A single histidine stood out at the binding site on the target, an Hpt domain-containing protein from Pontibacter, sharing a largely helical surface with serines, charged side chains and a hydrophobic patch.

Target sequence: MHTDKEREEQDNTSAAQVQLKNVCDFAYIDRMSSGNKDFKKEIIKLYLQQVPEELLKLQTAIITGDKAGIKGIAHKLKSSVSLLGAESVATRLKALELLSASETVRTEDFLQIFKELEELNDRAIEEELLPLLYND

Starting minibinder, 66 residues: MKKTIAELKAEYQRFAAAIIEGNLDILPGYNDGDYTEEDRAEDARDLEDFFGQVITTLLAKEAAKQ

Structure prediction before any mutation:
């Protein structure tokens, strides 16, 4: 039994959800940028410009069984998401990269991991990255 | 104190060098002891390419303000 869900966005900010809500951790960018807010915003803009396109290429590589493509694209994307401290996304990209070396892994196994990382990435974009572009 | 564009460039080049040297503690996503020297070189190049694009954009914006 839980409370009604329609109020949870506001009531849930208080305590219980802090550990699972944030996909990104900006500590590394903030330290690197050290007060250069333009630097941080341009990193976010470039991420939003490039990463969705790379995810489509990754999905295509998975569907077509292109294991070399899976490995290469996942490896490159892992660098991008790590800059945002998105460890949960990076872990799934690492898993795809490691599974690409397996002779017995099915396309369905890749697609399950891809769906999870896509959901996390979508949440990061909508809830964390886009709001930072509006808020200076 | 706000870092200049030159200081930002130097900072990410330092990160790239640390990745190549195998400093696994610089970023959580690069803390992977299974990486080969070739993997680290590729990571460093990807990082430099990504931040190079950011720096290029910042330089263009600064030039437009003048």
């Amino acid at each position: 039994m839980h409370t009604d869900k329609e109020r949870e966005e506001q009531d849930n900010t208080s305590a219980a959800q802090v550990q699972l809500k944030n996909v990104c951790d900006f500590a590394y960018i903030d330290r690197m940028s050290s007060g250069n807010k333009d630097f941080k915003k341009e990193i976010i803009k470039l991420y939003l410009q490039q990463v969705p396109e790379e995810l489509l290429k990754l999905q295509t590589a998975i569907i077509t069984g292109d294991k070399a493509g899976i490995k290469g694209i996942a490896h490159k994307l892992k660098s991008s998401v790590s800059l945002l401290g998105a460890e949960s996304v990076a872990t799934r990209l690492k898993a795809l990269e490691l599974l690409s070396a397996s002779e017995t892994v099915r396309t369905e196994d890749f697609l399950q991991i891809f769906k999870e990382l896509e959901e996390l990435n979508d949440r990061a974009i909508e809830e964390e990255l886009l709001p930072l572009l509006y808020n200076d | 104190m706000k870092k200049t564009i030159a200081e930002l460039k130097a900072e990410y080049q330092r990160f790239a060098a640390a990745i190549i040297e195998g400093n696994l503690d610089i970023l959580p996503g690069y803390n992977d002891g299974d990486y080969t020297e070739e993997d680290r070189a590729e990571d460093a190049r990807d990082l430099e390419d990504f931040f190079g694009q950011v720096i290029t954009t910042l330089l263009a914006k600064e030039a437009a303000k003048q």

That histidine, target His75, initially met binder Tyr35, Asp39 and Asp43. Farther along the binder's second helix, Phe50, Phe51, Val54 and Leu58 covered the patch around target Phe39 and Ile43, while the first helix lay against target Met32. All structures, gains, losses and neutral effects described here were computed, not measured.

## Candidate 1

Y35G was neutral in silico, so the starting design remained the parent sequence. In the binder's central loop, Tyr35 had rested against target His75 and hydrogen-bonded to Lys78. Glycine did neither, but binder Asp34 gained a salt bridge with target Lys94, which may have compensated.

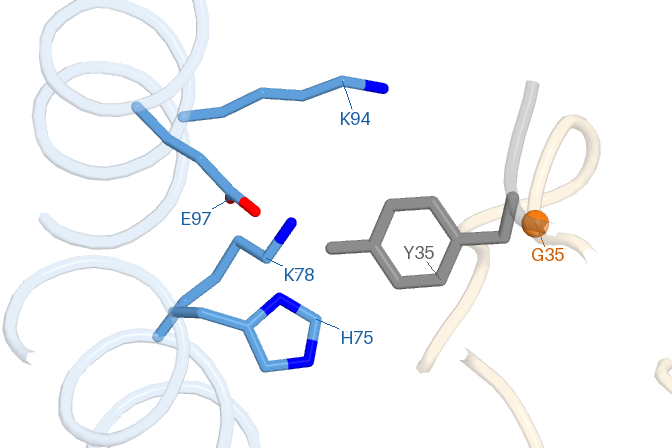
Y35G near target His75, Lys78, Lys94 and Glu97, with the old side chain gray, the new one orange and target residues blue. Throughout, dashed lines are the polar contacts of just the one model drawn; the text counts only contacts that most of the models share.

## Candidate 2

E11N brought a predicted loss and was dropped. Glu11, in the binder's first helix, had leaned on target Met32, whereas the shorter asparagine hydrogen-bonded to that residue's backbone. Binder Lys3 lost its own bond to the same backbone, and Tyr35 lost its contacts, suggesting that the new bond displaced more than it added.

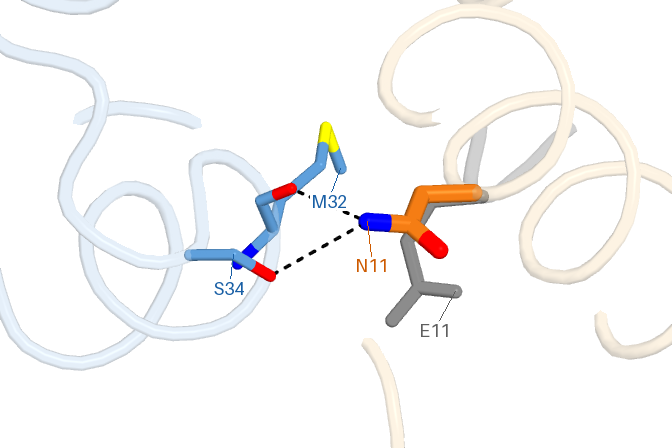
E11N beside target Met32 and Ser34.

## Candidate 3

N23S+Y30W was level with the parent sequence by the score and was not kept. Both positions lay in the first helix, and neither residue at 23 made a lasting contact. Binder Tyr30 had touched target Ser82 and hydrogen-bonded to Ser79. Tryptophan instead lay against target Lys78 and Lys94, bonding to the latter through its backbone, while binder Tyr35 disengaged. The exchange appeared roughly even.

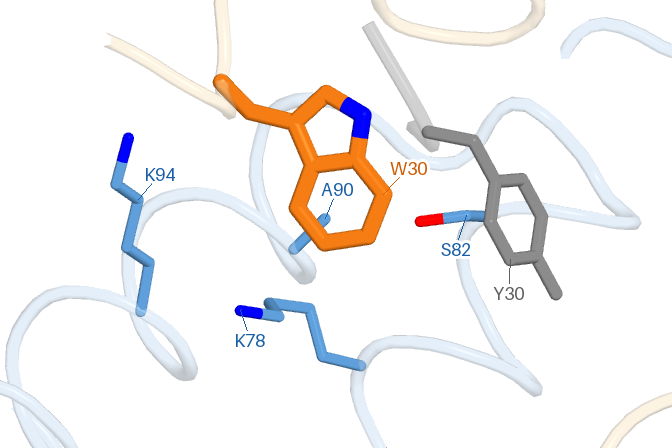
Y30W near target Lys78, Ser82, Ala90 and Lys94, with the old binder laid onto the new pose.

## Candidate 4

F51H underperformed severely in silico and was discarded. Binder Phe51 had sat among target Met32, Phe39, Ile43 and Leu83. With histidine, the binder could not be placed reliably, plausibly because a polar ring found no hydrogen-bond partners among those oily side chains.

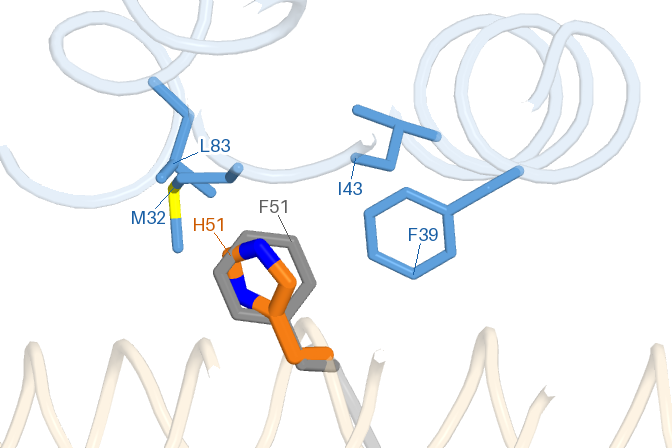
F51H with target Met32, Phe39, Ile43 and Leu83.

## Candidate 5

D32P was inferior by the score and was set aside. Asp32, in the binder's central loop, had formed a salt bridge with target Lys94, and proline made no stable contact. Binder Tyr30 also lost packing against target Ser79 and Ser82. Both the missing charge and a stiffer backbone could have contributed.

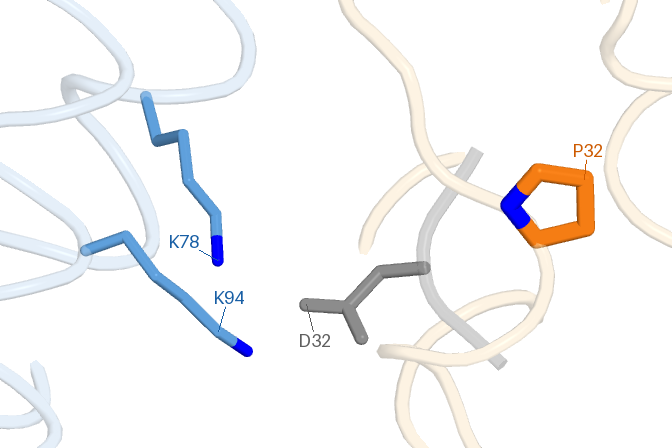
D32P near target Lys78 and Lys94.

## Candidate 6

E42K made no appreciable predicted difference, and the parent sequence stood. The binder's Glu42, in its second helix, had only grazed target His75, and lysine only grazed target Gly72. The position was probably too peripheral for a charge reversal to matter.

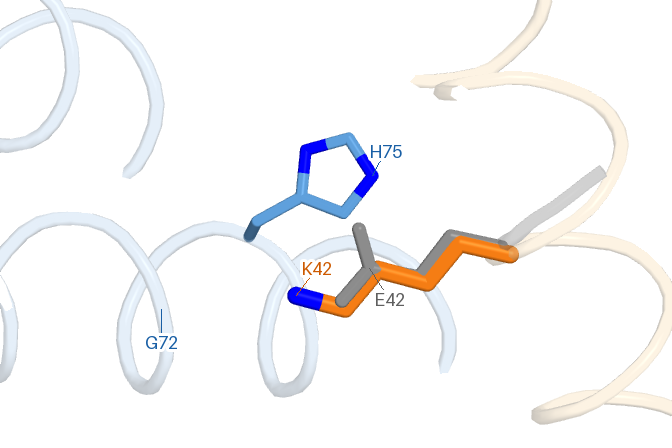
E42K beside target Gly72 and His75.

## Candidate 7

F51Y gave a predicted loss and was rejected. Tyrosine still reached target Met32, Phe39 and Leu83, but both it and binder Phe50 lost their packing against target Ile43. As with histidine, the likely cost was placing a polar group in a nonpolar pocket.

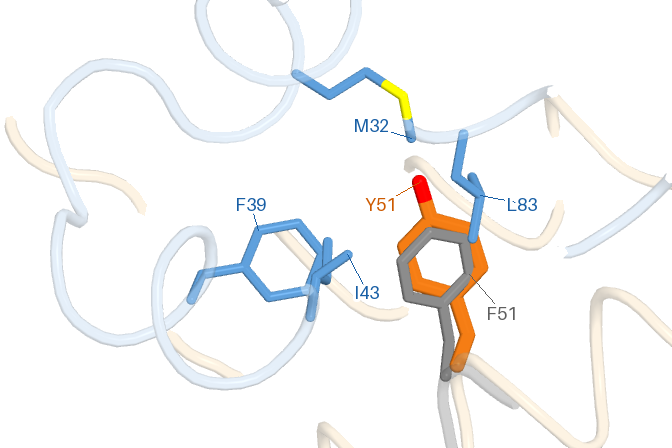
F51Y with target Met32, Phe39, Ile43 and Leu83.

## Candidate 8

K65L roughly tied with the parent sequence in silico and was not adopted. Near the binder's C-terminus, Lys65 had merely brushed target Asp38. Leucine found no steady partner, so its hydrophobic surface apparently had nothing to cover.

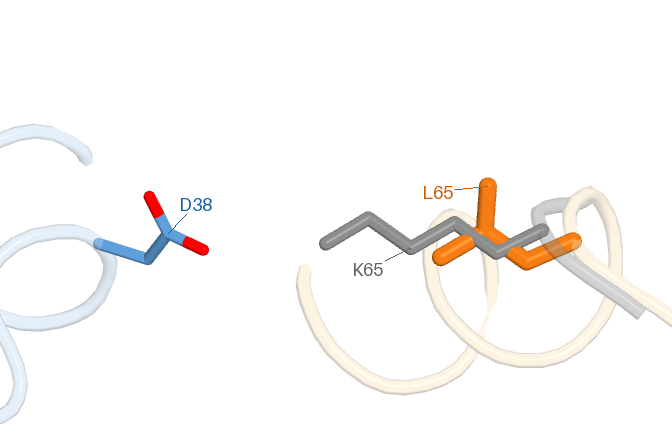
K65L near target Asp38.

## Candidate 9

F15I+N23S left the score about the same and was not retained. In the first helix, binder Phe15 had contacted target Met32, and isoleucine reached Tyr28 as well. Binder Pro28 gained contacts with target Ser82 and Gly85, while position 23 stayed unengaged. The extra contacts did not translate into a predicted advantage.

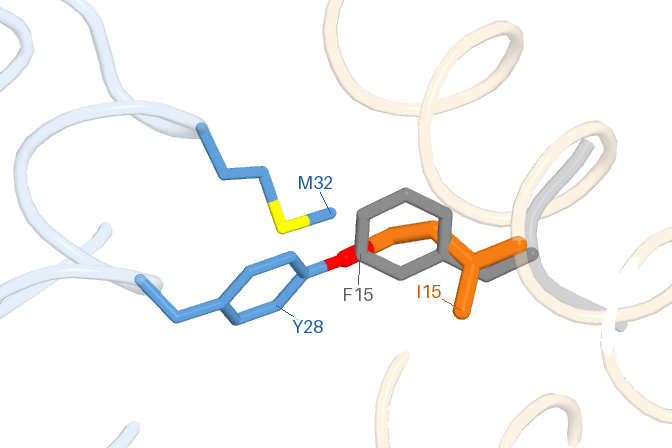
F15I beside target Tyr28 and Met32.

## Candidate 10

F15Y+Y35F was predicted to be neutral, leaving the parent sequence unchanged. Binder Tyr15 preserved the packing against target Met32. Phe35, lacking a hydroxyl, gave up the hydrogen bond to target Lys78 and also left His75. As with glycine, those loop contacts seemed dispensable.

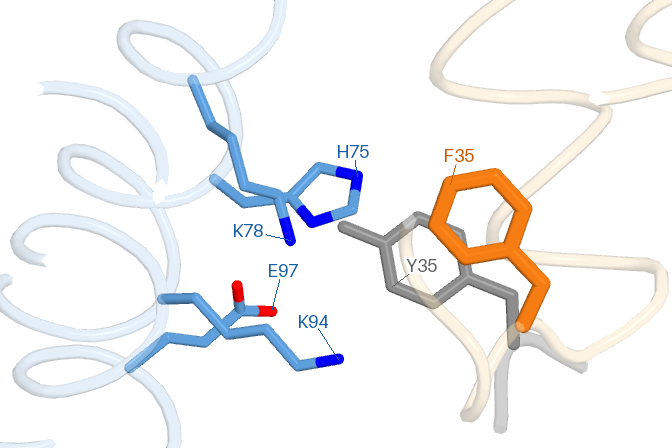
Y35F near target His75, Lys78, Lys94 and Glu97.

## Candidate 11

Y30W+F51L was superior by the score and became the parent sequence. Binder Leu51 kept phenylalanine's partners, target Met32, Phe39, Ile43 and Leu83, consistent with a pocket that needed hydrophobicity more than a ring. Binder Trp30 gave up tyrosine's bond to target Ser79, settled against Tyr28, Ser82 and Leu83, and made a backbone hydrogen bond to Tyr28. The larger ring may have covered more nonpolar surface, but neither substitution was tested alone.

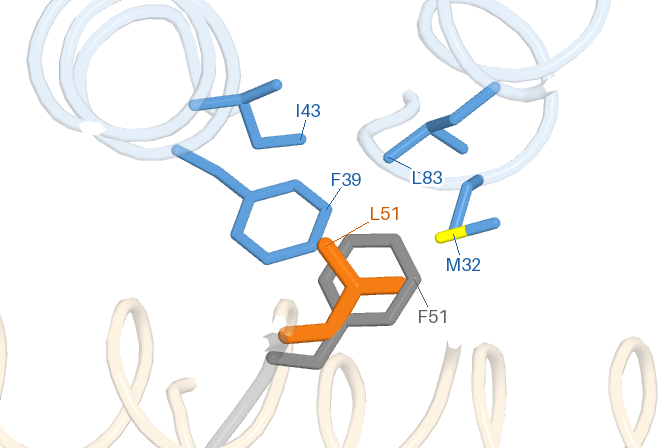
F51L with target Met32, Phe39, Ile43 and Leu83.

## Candidate 12

N23S by itself underperformed in silico and was dropped. Neither asparagine nor serine held a target contact. Binder Trp30 lost its packing against target Ser82, which binder Leu27 took up, but the contacts offered no clear explanation for the decline.

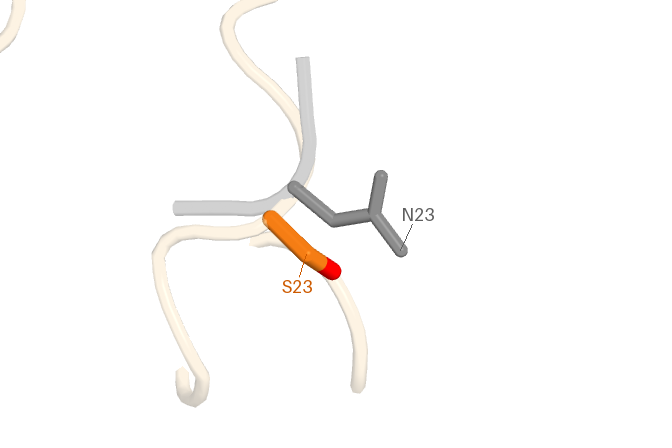
N23S with the old binder laid onto the new pose and no target residue close enough to draw.

## Candidate 13

D25E+D43N produced neither a predicted gain nor a loss and was not kept. Binder Asp25 had been unengaged, and glutamate only skimmed target Tyr28. In the second helix, binder Asp43 had hydrogen-bonded to target His75 and Ser79. Asparagine retained the His75 bond, suggesting that a negative charge was not essential there.

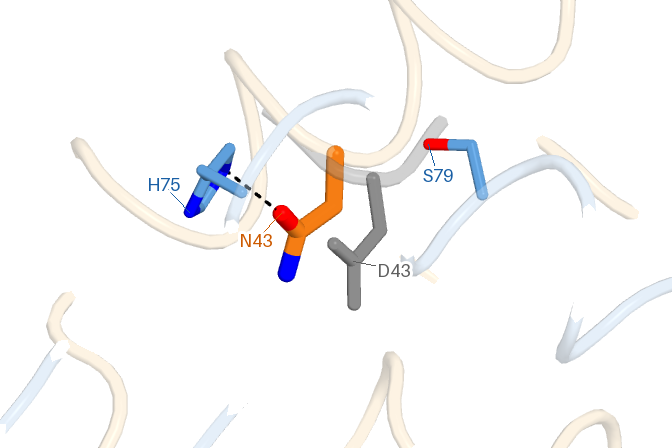
D43N beside target His75 and Ser79.

## Candidate 14

K3Q+K61N caused a large predicted loss and was discarded. Binder Lys3 had rested on target Ser34 and made a backbone hydrogen bond to Asn36, while binder Lys61 had formed a salt bridge with target Glu42. Both replacements made only glancing contact, and binder Leu51 lost target Met32 and Phe39. Loosening both ends of the chain may have unsettled the core, though the two effects could not be separated.

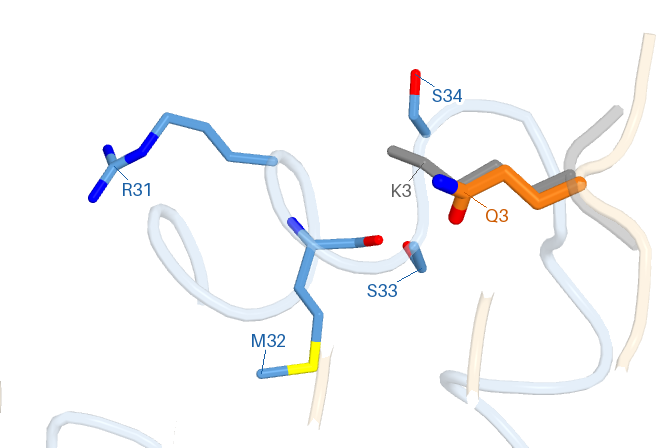
K3Q near target Arg31, Met32, Ser33 and Ser34.

## Candidate 15

I26E+T57Q proved inferior by the score, so the parent sequence stayed. Binder position 26 exchanged a backbone hydrogen bond to target Arg31 for a salt bridge with it. Binder Gln57 scarcely reached target Glu42, against which threonine had packed, and binder Leu51 lost target Phe39. Exposed salt bridges compete with water, and this one perhaps could not repay the lost packing.

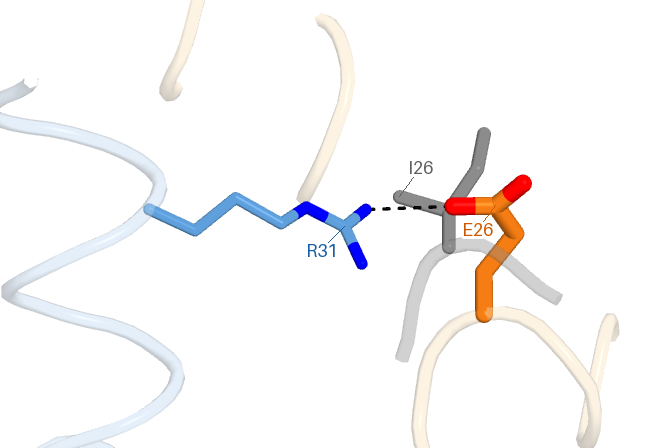
I26E beside target Arg31.

## Candidate 16

Y35W performed about like the parent sequence in silico and was not carried forward. Binder Tyr35 had by then lain against target Lys78 and Lys94, whereas tryptophan found no settled contact. This loop position again appeared tolerant.

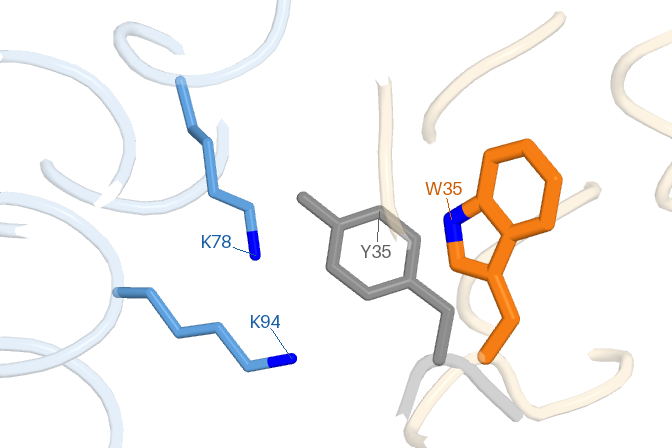
Y35W near target Lys78 and Lys94.

## Candidate 17

K2P+F15I yielded a predicted gain and became the parent sequence. At the binder's N-terminus, Pro2 kept lysine's contact with target Asn36 but not its salt bridge to Asp38. Binder Ile15 touched only target Met32, where phenylalanine had also reached Tyr28 and Arg31. Binder Lys3 gained a backbone-to-backbone hydrogen bond with target Ser33. Proline may have steadied that segment, although neither substitution could be credited individually.

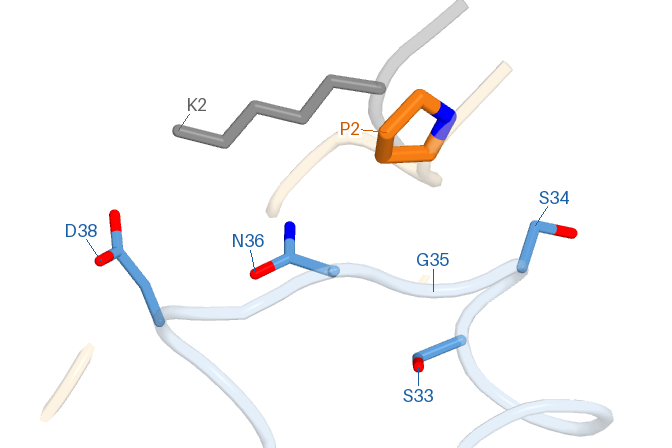
K2P near target Ser33, Ser34, Gly35, Asn36 and Asp38.

## Candidate 18

Y12L outperformed the parent sequence in silico and was carried forward. In the first helix, binder Tyr12 had hardly reached target Met32, and leucine had no stable partner, so direct contacts did not explain the gain. The effect may have been indirect: among several rearrangements, binder Lys3 bonded to target Ser34 and binder Leu27 met target Tyr28.

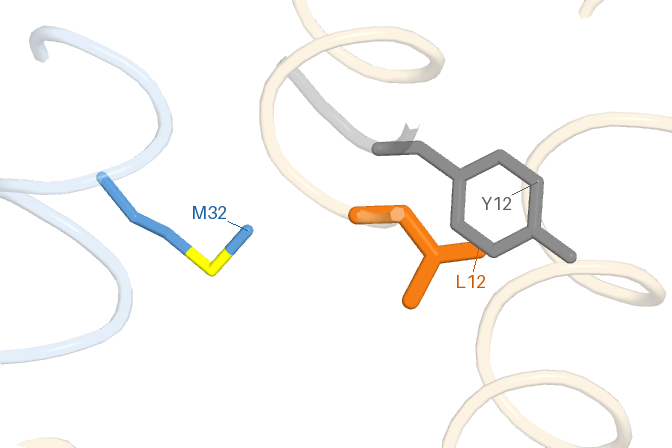
Y12L near target Met32.

## Candidate 19

N23S was superior by the score on this background and was adopted. Where binder Asn23 had been unengaged, serine hydrogen-bonded to target Ser82, and the pose shifted. Binder Leu12 now packed against target Phe39 and binder Glu11 bonded to target Asn36, while the binder's Pro2 and Lys3 lost contacts. Since the same substitution had underperformed earlier, the intervening changes probably made this arrangement accessible.

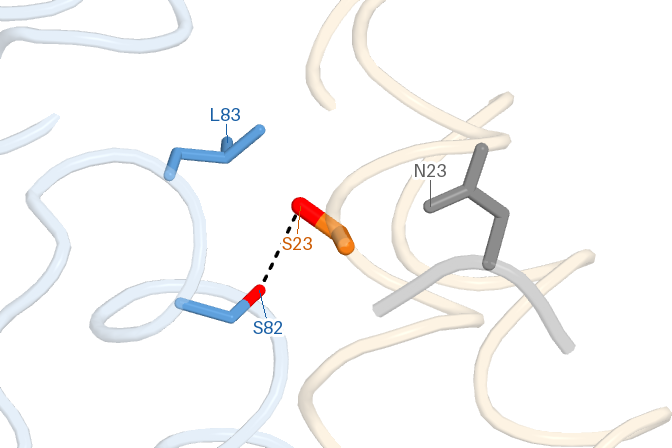
N23S near target Ser82 and Leu83, with the old binder laid onto the new pose.

## The resulting design

Candidate 19 was the best overall and far outperformed the starting design in silico, with a confidently predicted interface. It carried K2P+Y12L+F15I+N23S+Y30W+F51L.

Final sequence: MPKTIAELKAELQRIAAAIIEGSLDILPGWNDGDYTEEDRAEDARDLEDFLGQVITTLLAKEAAKQ

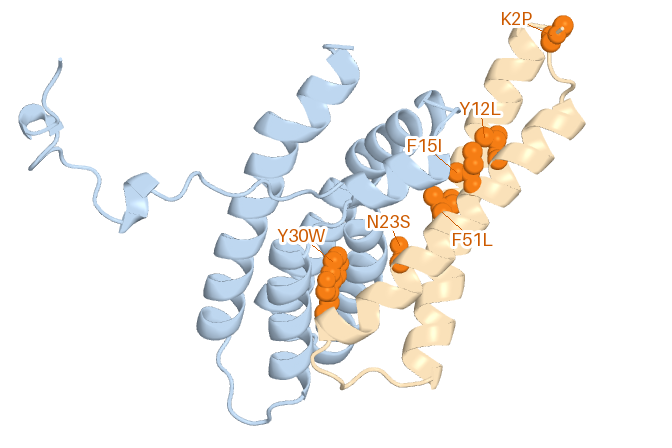
The final complex, with the target pale blue, the binder pale orange and side chains that differ from the start as orange spheres.

## What the predictions favored

The predictions favored nonpolar side chains over target Met32, Phe39, Ile43, Leu46 and Leu83. In the final model, binder Phe50, Leu51, Val54 and Leu58 supplied these from the second helix, joined by Leu12, Ile15 and Ile19 from the first. Position 51 accommodated leucine or phenylalanine, whereas the more polar tyrosine and especially histidine were disfavored.

Around this core, the preferred design placed a large aromatic residue, Trp30, against target Val81, Ser82 and the loop at Gly85 and Ala86. Polar partners completed the rim: binder Asp43 with target His75, binder Gln53 with target Gln50, and positively charged Lys61 with target Glu42. A small hydroxyl side chain at binder position 23 helped only after positions 2, 12 and 15 had changed, so such a substitution was worth retesting as its surroundings evolved.

Binder positions 35, 42 and 65 tolerated the replacements tried but offered no predicted gain. Besides polarity at position 51, the predictions argued against asparagine at 11, proline at 32, the I26E+T57Q pair and, strongly, replacing Lys3 and Lys61 together with shorter, neutral side chains.